# Side-chain edits in a minibinder against an OmpA family protein

The target is an OmpA family protein from Pseudomonadota.

Target sequence: MGADALFAFDKSGSNDMLPAGYAKLDRFAEDVKRFQRINAIRIIGHTDRKGSDAYNDALSMRRAETVRRYLVSRGVPVGIMSAQGLGKRYPVKECAATLPREQEIACLQPNRRVEIEVDGIGLLRQD

Starting binder sequence: GEVRIEPKYQGDGNIEYTPRLEGDKFIVRVENLSEDPNATANAEVRASYNGKLYLRERKTLAPGEVVEWTVKIPKDADLLKFVMPLEINQ

Modelled complex:
Amino acid sequence: MGADALFAFDKSGSNDMLPAGYAKLDRFAEDVKRFQRINAIRIIGHTDRKGSDAYNDALSMRRAETVRRYLVSRGVPVGIMSAQGLGKRYPVKECAATLPREQEIACLQPNRRVEIEVDGIGLLRQD
Amino acid sequence: GEVRIEPKYQGDGNIEYTPRLEGDKFIVRVENLSEDPNATANAEVRASYNGKLYLRERKTLAPGEVVEWTVKIPKDADLLKFVMPLEINQ
Repeated sequence: MGADALFAFDKSGSNDMLPAGYAKLDRFAEDVKRFQRINAIRIIGHTDRKGSDAYNDALSMRRAETVRRYLVSRGVPVGIMSAQGLGKRYPVKECAATLPREQEIACLQPNRRVEIEVDGIGLLRQD
Repeated sequence: GEVRIEPKYQGDGNIEYTPRLEGDKFIVRVENLSEDPNATANAEVRASYNGKLYLRERKTLAPGEVVEWTVKIPKDADLLKFVMPLEINQ
């Protein structure tokens, strides 16, 4: 990702998102508003495996909720969005436990993510 | 029918997926933003219609390299579902 982070270190509030994170969400919000019909938007937070289950469940949920609130502020209808945190339970990248610490953290980066799933009708009118 | 568009990714690169709509075309821009000159990535986008794959685009991206893929939406599609991963640096 261009900005590897949507959030500043140890933060999950809307004022703590990095500038590139705002740009990605702004573009998403504009694209979503161009759909003729949107059935649902699911915002799903994930972490890597470092830290406790309880810590990661809470962090992933807070980040998903912050993304949801930001999208509401950008005009995405609140009634079709849901937020959930899934902690570290669904990794997309496996990394060797023998890696040096800094290499392990870099390798785990793809797991530190928010996924936005949109069910929409798809085709928009031409401008 | 339902179109599902999913980015996939393998490798060491710092990959950014940026989807957009231009008329009836769904365009996925993929950039490898790594500063390490050796960090390549195998980028992939899949599109399926009613669960059957009809597009699979793949490219190995060097750092700084960009590709844009156009996913043509079948004319009888009435539902588009896409997944947008946003990586978090922490």

Every structure and binding outcome here is a computed prediction, with no experiment behind it.

## The strands facing the target

Our first candidate is R4K, and it is predicted to bind about as tightly as the starting design, our baseline. Binder R4, on strand 1, forms a salt bridge with target E117, whereas the shorter lysine finds no lasting partner. That bridge apparently adds little, and we keep R4.

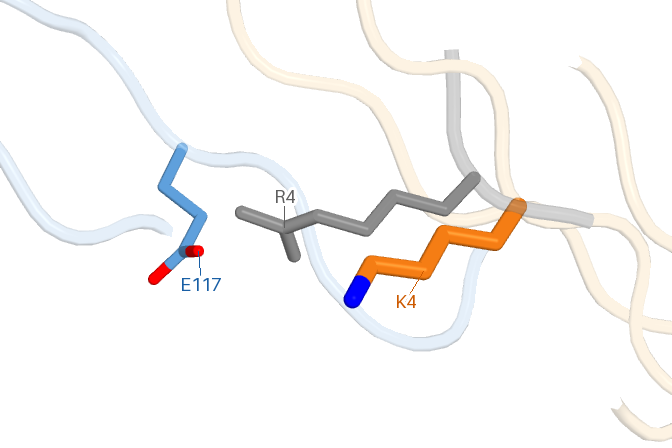
R4K beside target E117, with the old side chain in gray, the new one in orange and the target in blue. Dashes in these pictures mark polar contacts in a single prediction; the text goes by what most predictions agree on, which may be fewer bonds.

If we put K81W into the binder, the target is expected to find it a far looser partner. Binder K81, on strand 7, lies against target E117 and D119, though also near the positive R42. With tryptophan, no reliable binding pose emerges. Perhaps a bulky, neutral ring cannot replace a flexible cation beside those acids. K81 stays.

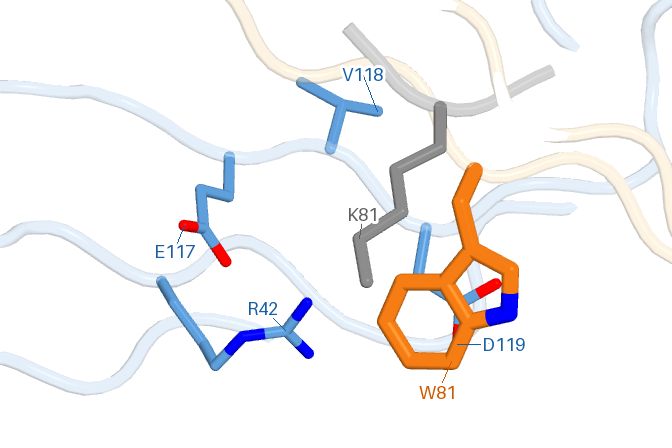
K81W with target R42, E117, V118 and D119.

Predicted affinity for the E16D variant goes up. Binder E16, on strand 2, has no consistent contact with the target, while aspartate forms a salt bridge with R27 on a target helix. The charge is the same, so the gain plausibly comes from where the shorter side chain holds it. This becomes our baseline.

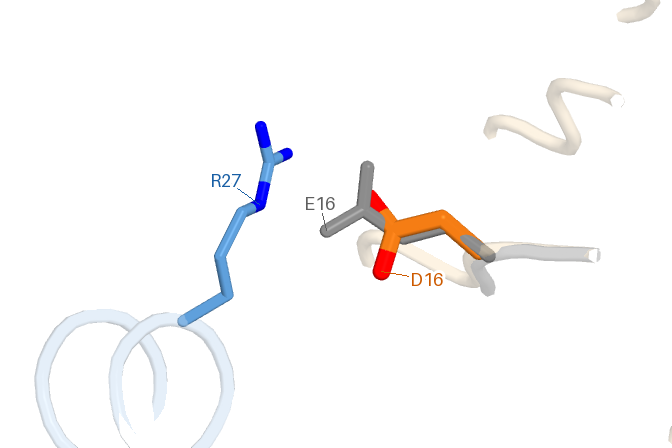
E16D near target R27, with the old binder laid onto the new pose.

Carrying E87P, the binder is greatly improved in modelled binding. Binder E87, at the end of strand 7, sits near another acid, target D4. Proline removes that repulsion, and its backbone accepts a hydrogen bond from the backbone of target L6. Binder N14 also gains contact with target Q109, and binder T18 with target K24. Charge relief and a stiffer backbone may both contribute. We carry E87P forward with E16D.

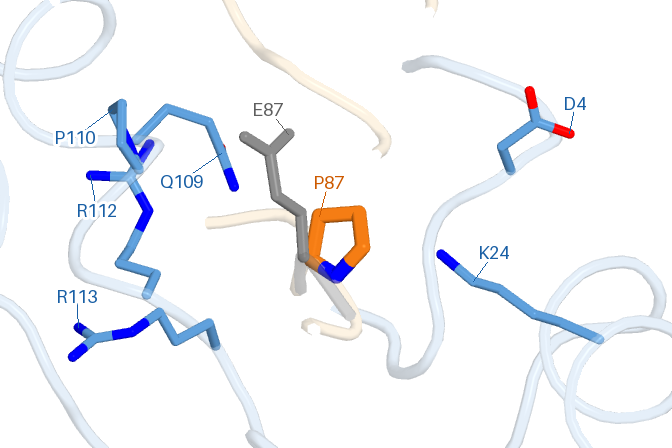
E87P with target D4, K24, Q109, P110, R112 and R113.

## Strand 7 and the tail beyond it

With N89I, computed affinity falls. Binder N89, in the tail, rests against target A5 and makes a backbone hydrogen bond with F7. Isoleucine gives up both and only grazes target L18 and Q109. Contacts also rearrange around binder L80, but the lost hold on the target's loop is a likely cause. We keep N89.

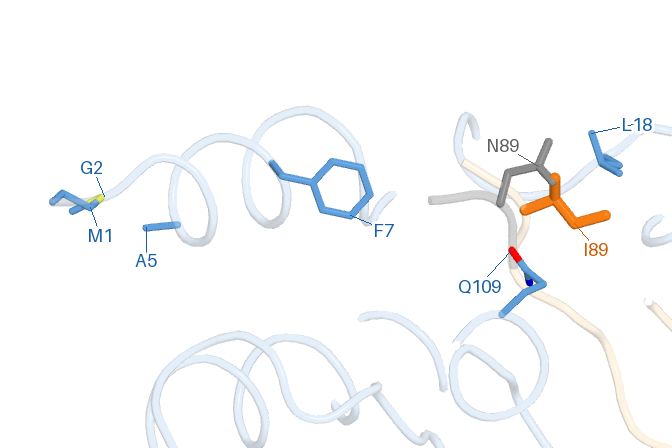
N89I with target M1, G2, A5, F7, L18 and Q109.

The L80D candidate is predicted to bind far less tightly than the baseline. Binder L80 leans on target F35 while its backbone pairs with target G120. With aspartate, the binder cannot be placed with confidence. A charge beside an aromatic ring is probably too costly to strip of water, and leucine stays.

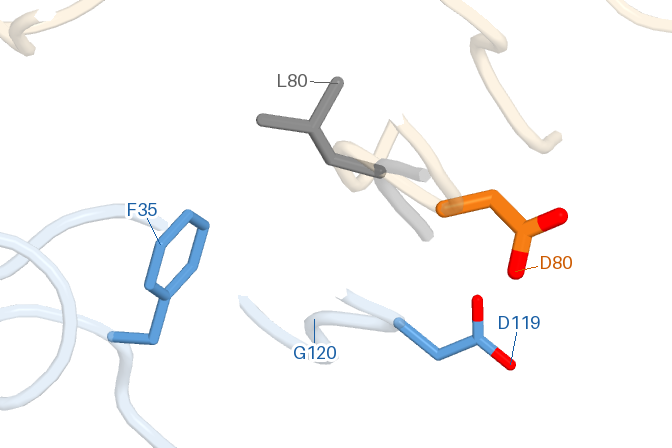
L80D laid onto the earlier design's pose, with target F35, D119 and G120.

Build in F82L, and the target is expected to find a looser partner. Binder F82 nestles among target F28, F35 and V118. Leucine preserves the backbone bond to V118 but loses that side-chain packing, and the binder shifts. Although still hydrophobic, it seems too small to span the patch, so we retain F82.

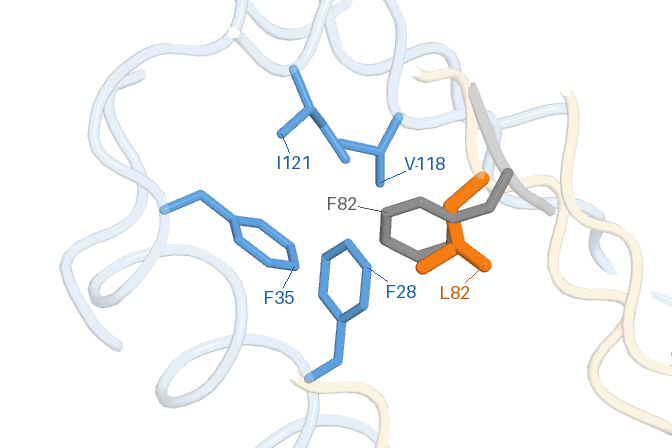
F82L among target F28, F35, V118 and I121.

Predicted affinity for L86D goes sharply down. Binder L86 fits against target L6, K24, V114 and I116, and pairs its backbone with V114. The aspartate variant has no dependable pose. These surroundings are largely nonpolar, and even the nearby lysine apparently cannot compensate for burying an acid. The baseline stands.

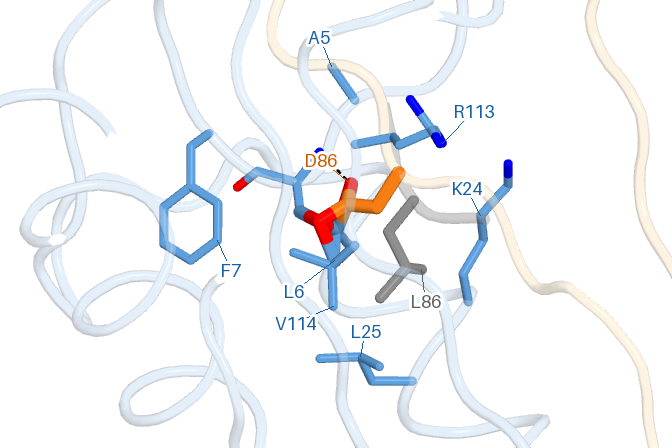
L86D with target residues including L6, F7, K24, L25 and V114.

## The loops and the hydrophobic patch

Carrying G11L, the binder is impaired in predicted binding. Binder G11, in a loop, hydrogen-bonds through its backbone to target K93. Leucine trades that bond for side-chain contact. Nearby, binder Y9 exchanges target P110 for E115, and binder N14 leaves target Q109. The loop may need a shape that glycine adopts more easily, and we keep G11.

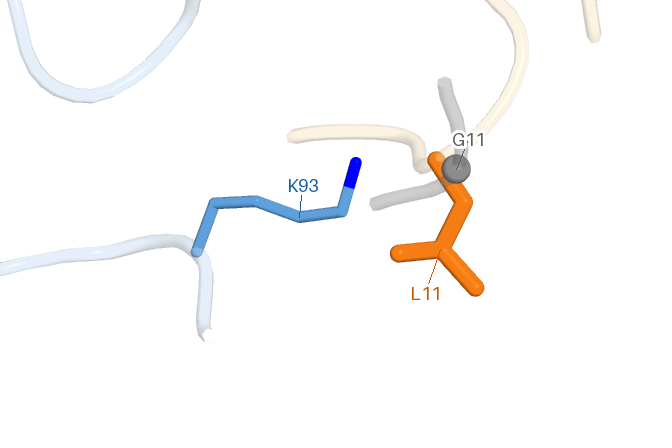
G11L beside target K93.

When we modify the tail with N89L, modelled affinity falls. Leucine still touches target A5, as the binder's asparagine does, but the backbone bond to target F7 disappears. Isoleucine loses that bond too, which suggests that asparagine supports a backbone geometry these hydrophobic residues do not. N89 remains.

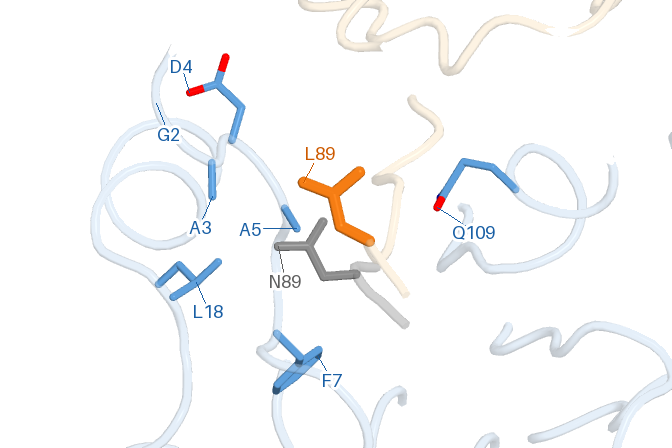
N89L with target residues including D4, A5, F7, L18 and Q109.

The L80E variant is computed to bind much less tightly than the baseline. Glutamate loses the leucine's contact with target F35 and its backbone pairing with G120. Its backbone bonds to target N39 instead, and the pose moves. Both acids fare badly here, so charge is a likelier problem than length. We leave L80 alone.

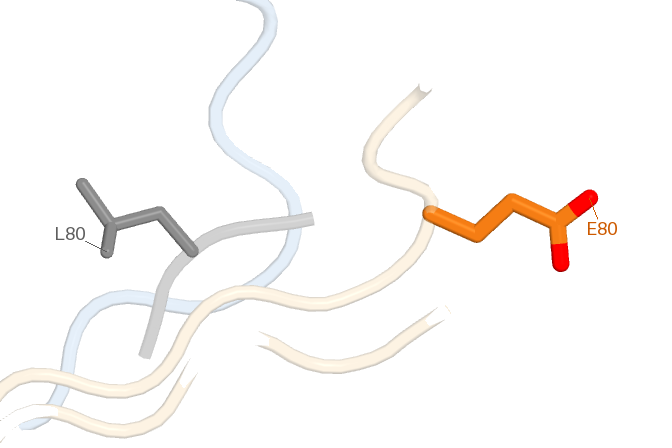
L80E with the old binder laid onto the new pose and no target residue near enough to draw.

If F82M goes into the binder, the target gets a far looser partner in the prediction. Methionine keeps the packing and backbone bond with target V118, but not the phenylalanine's contacts with F28 and F35. Farther along, binder N89 loses its bond to target F7. Together with F82L, this suggests that the target's aromatic pair prefers a broad ring. F82 stays.

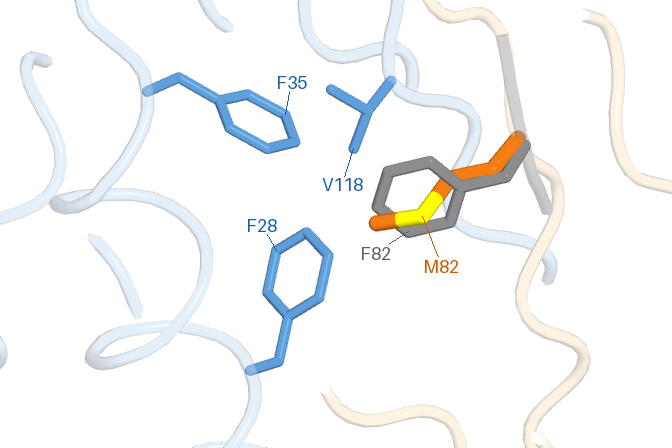
F82M with target F28, F35 and V118.

Predicted affinity for Q90F goes down. Binder Q90, at the chain's end, touches target F9 and R112 and hydrogen-bonds to the latter. Phenylalanine reaches a wider surface, including target M17, R63, V67 and V114, but the binder now sits in a different pose. Those local gains may come at the expense of the overall fit, and we keep Q90.

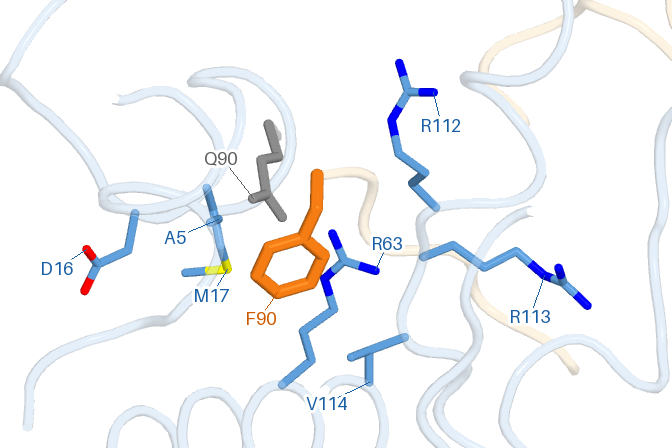
Q90F with target residues including M17, R63, R112 and V114, with the old binder laid onto the new pose.

## Strand 2 and its neighbouring loop

Carrying L21P, the binder is essentially unchanged in predicted binding. Binder L21 lies against target D31, R34, F35 and L124, and its backbone hydrogen-bonds to R27, D31 and R34. Proline loses those bonds but still touches D31 and F35. That remaining packing may be what matters most. With no gain, L21 stays.

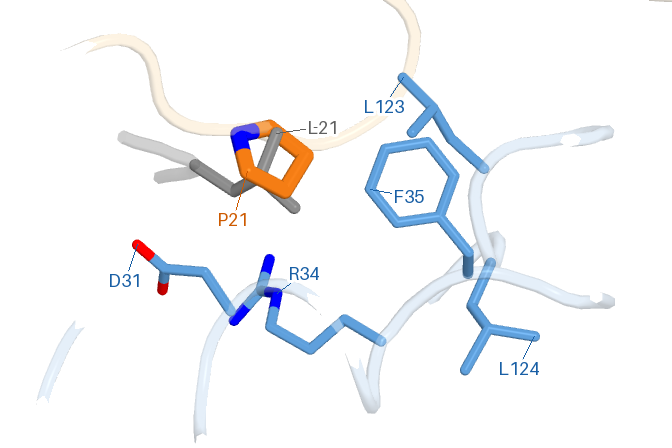
L21P with target D31, R34, F35, L123 and L124.

With N14L, computed affinity holds steady. Binder N14 touches target Q109, and leucine does too while also reaching M1. Elsewhere some contacts come and others go, with the bond from binder T18 to target K24 among the losses. The position seems to accept either side chain, and the baseline is unchanged.

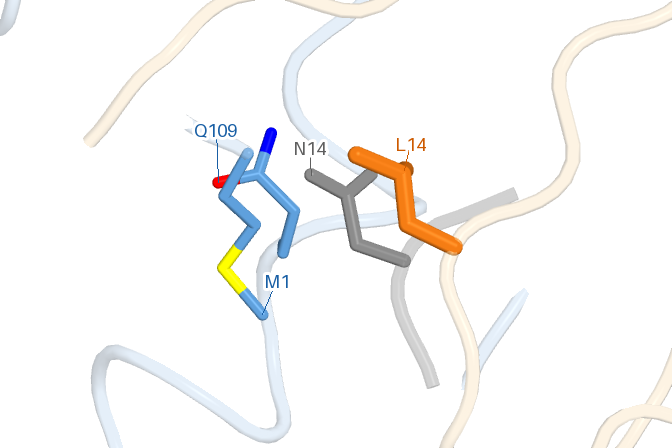
N14L with target M1 and Q109.

The L21H candidate is predicted to bind far more weakly than the baseline. Histidine leaves the leucine's partners D31, R34 and F35 on the target, lying against L123 and L124 and bonding to the backbone of L123. Binder T18 also loses target K24. Since proline keeps D31 and F35 and is tolerated, we can infer that a nonpolar contact there matters. We retain L21.

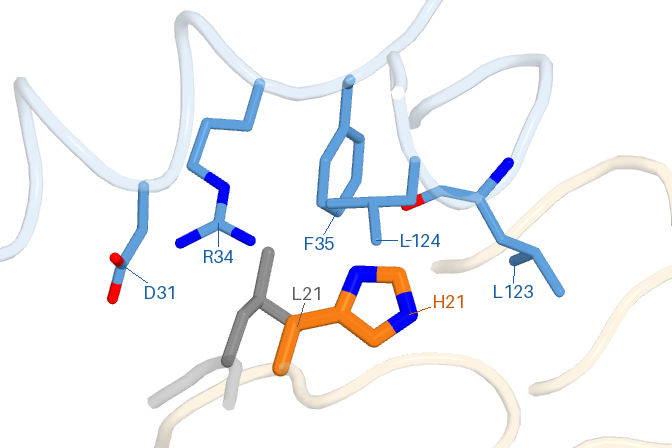
L21H with target D31, R34, F35, L123 and L124.

Introduce G11E, and the target is expected to find the binder a looser partner. Glutamate keeps the glycine's backbone bond to target K93 and rests against that lysine, without forming a salt bridge. As with G11L, binder Y9 leaves target P110 and binder N14 leaves target Q109. A rearranged loop thus explains both results better than the K93 bond does. G11 remains.

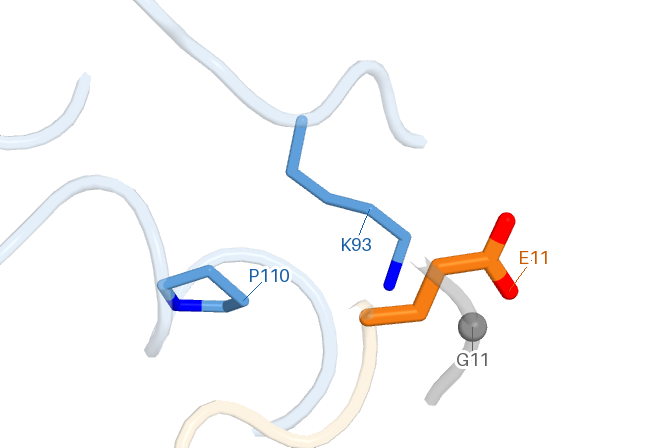
G11E with target K93 and P110.

Predicted affinity for R20E goes down. Binder R20 lies along target R27 despite their like charges. Glutamate does not pair with R27, and merely brushes target R34 and F35. The pose shifts, and binder D16 switches its salt bridge from target K24, its partner in this baseline, to R27. Reversing the charge seems to upset a wider arrangement, so we keep R20.

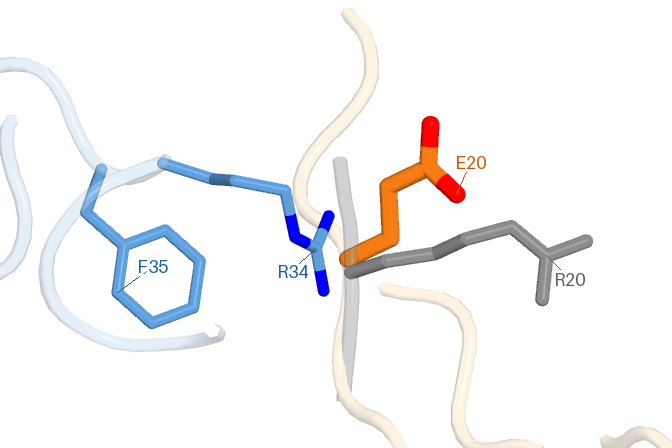
R20E near target R34 and F35, with the old binder laid onto the new pose.

## The start of strand 7

Carrying L79R, the binder is improved in modelled binding. Binder L79 touches target I121. Arginine preserves that contact and adds a salt bridge with target D119, while binder L21 gains target L123 and loses a bond to R34. The long side chain probably helps by offering both a nonpolar stem and a charged tip. We adopt this edit.

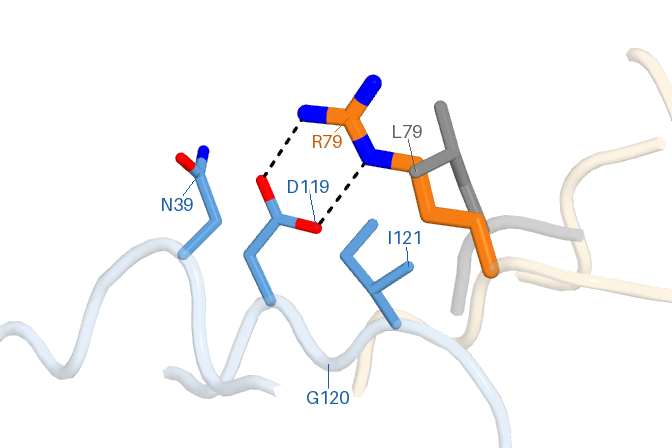
L79R with target N39, D119, G120 and I121.

## The whole interface

The best candidate combines E16D, E87P and L79R, and is predicted to bind far better than the starting design.

Final binder sequence: GEVRIEPKYQGDGNIDYTPRLEGDKFIVRVENLSEDPNATANAEVRASYNGKLYLRERKTLAPGEVVEWTVKIPKDADRLKFVMPLPINQ

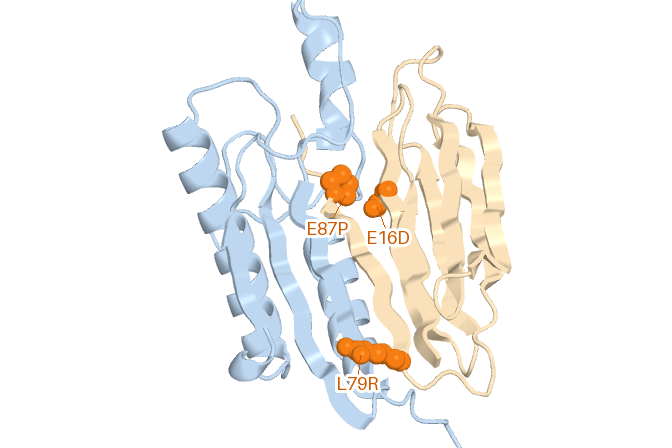
The final complex, with the target in pale blue, the binder in pale orange and the side chains that differ from the start as orange spheres.

So what does this target want? The predictions favor a binder strand that pairs its backbone with target V114, I116, V118 and G120 and anchors itself with hydrophobic side chains. On the binder, that means leucine at 80, an aromatic ring at 82 against target F28 and F35, and leucine at 86. Acids at 80 or 86, leucine or methionine at 82, and tryptophan in place of K81 all lower predicted affinity.

Around that strand, the predictions favor arginine at binder position 79 beside target D119, a short acid at 16 within reach of target K24 or R27, and proline at 87 in place of an acid near target D4. Binder position 21 does best with a nonpolar residue against target D31 and F35, where leucine or proline serves and histidine does not.

They also favor keeping binder G11, R20, N89 and Q90, while positions 4 and 14 tolerate the replacements we have seen. Be wary of adding hydrophobic bulk to the loops or reversing a charge on local appearance alone, because in these models such edits can disturb the fit elsewhere.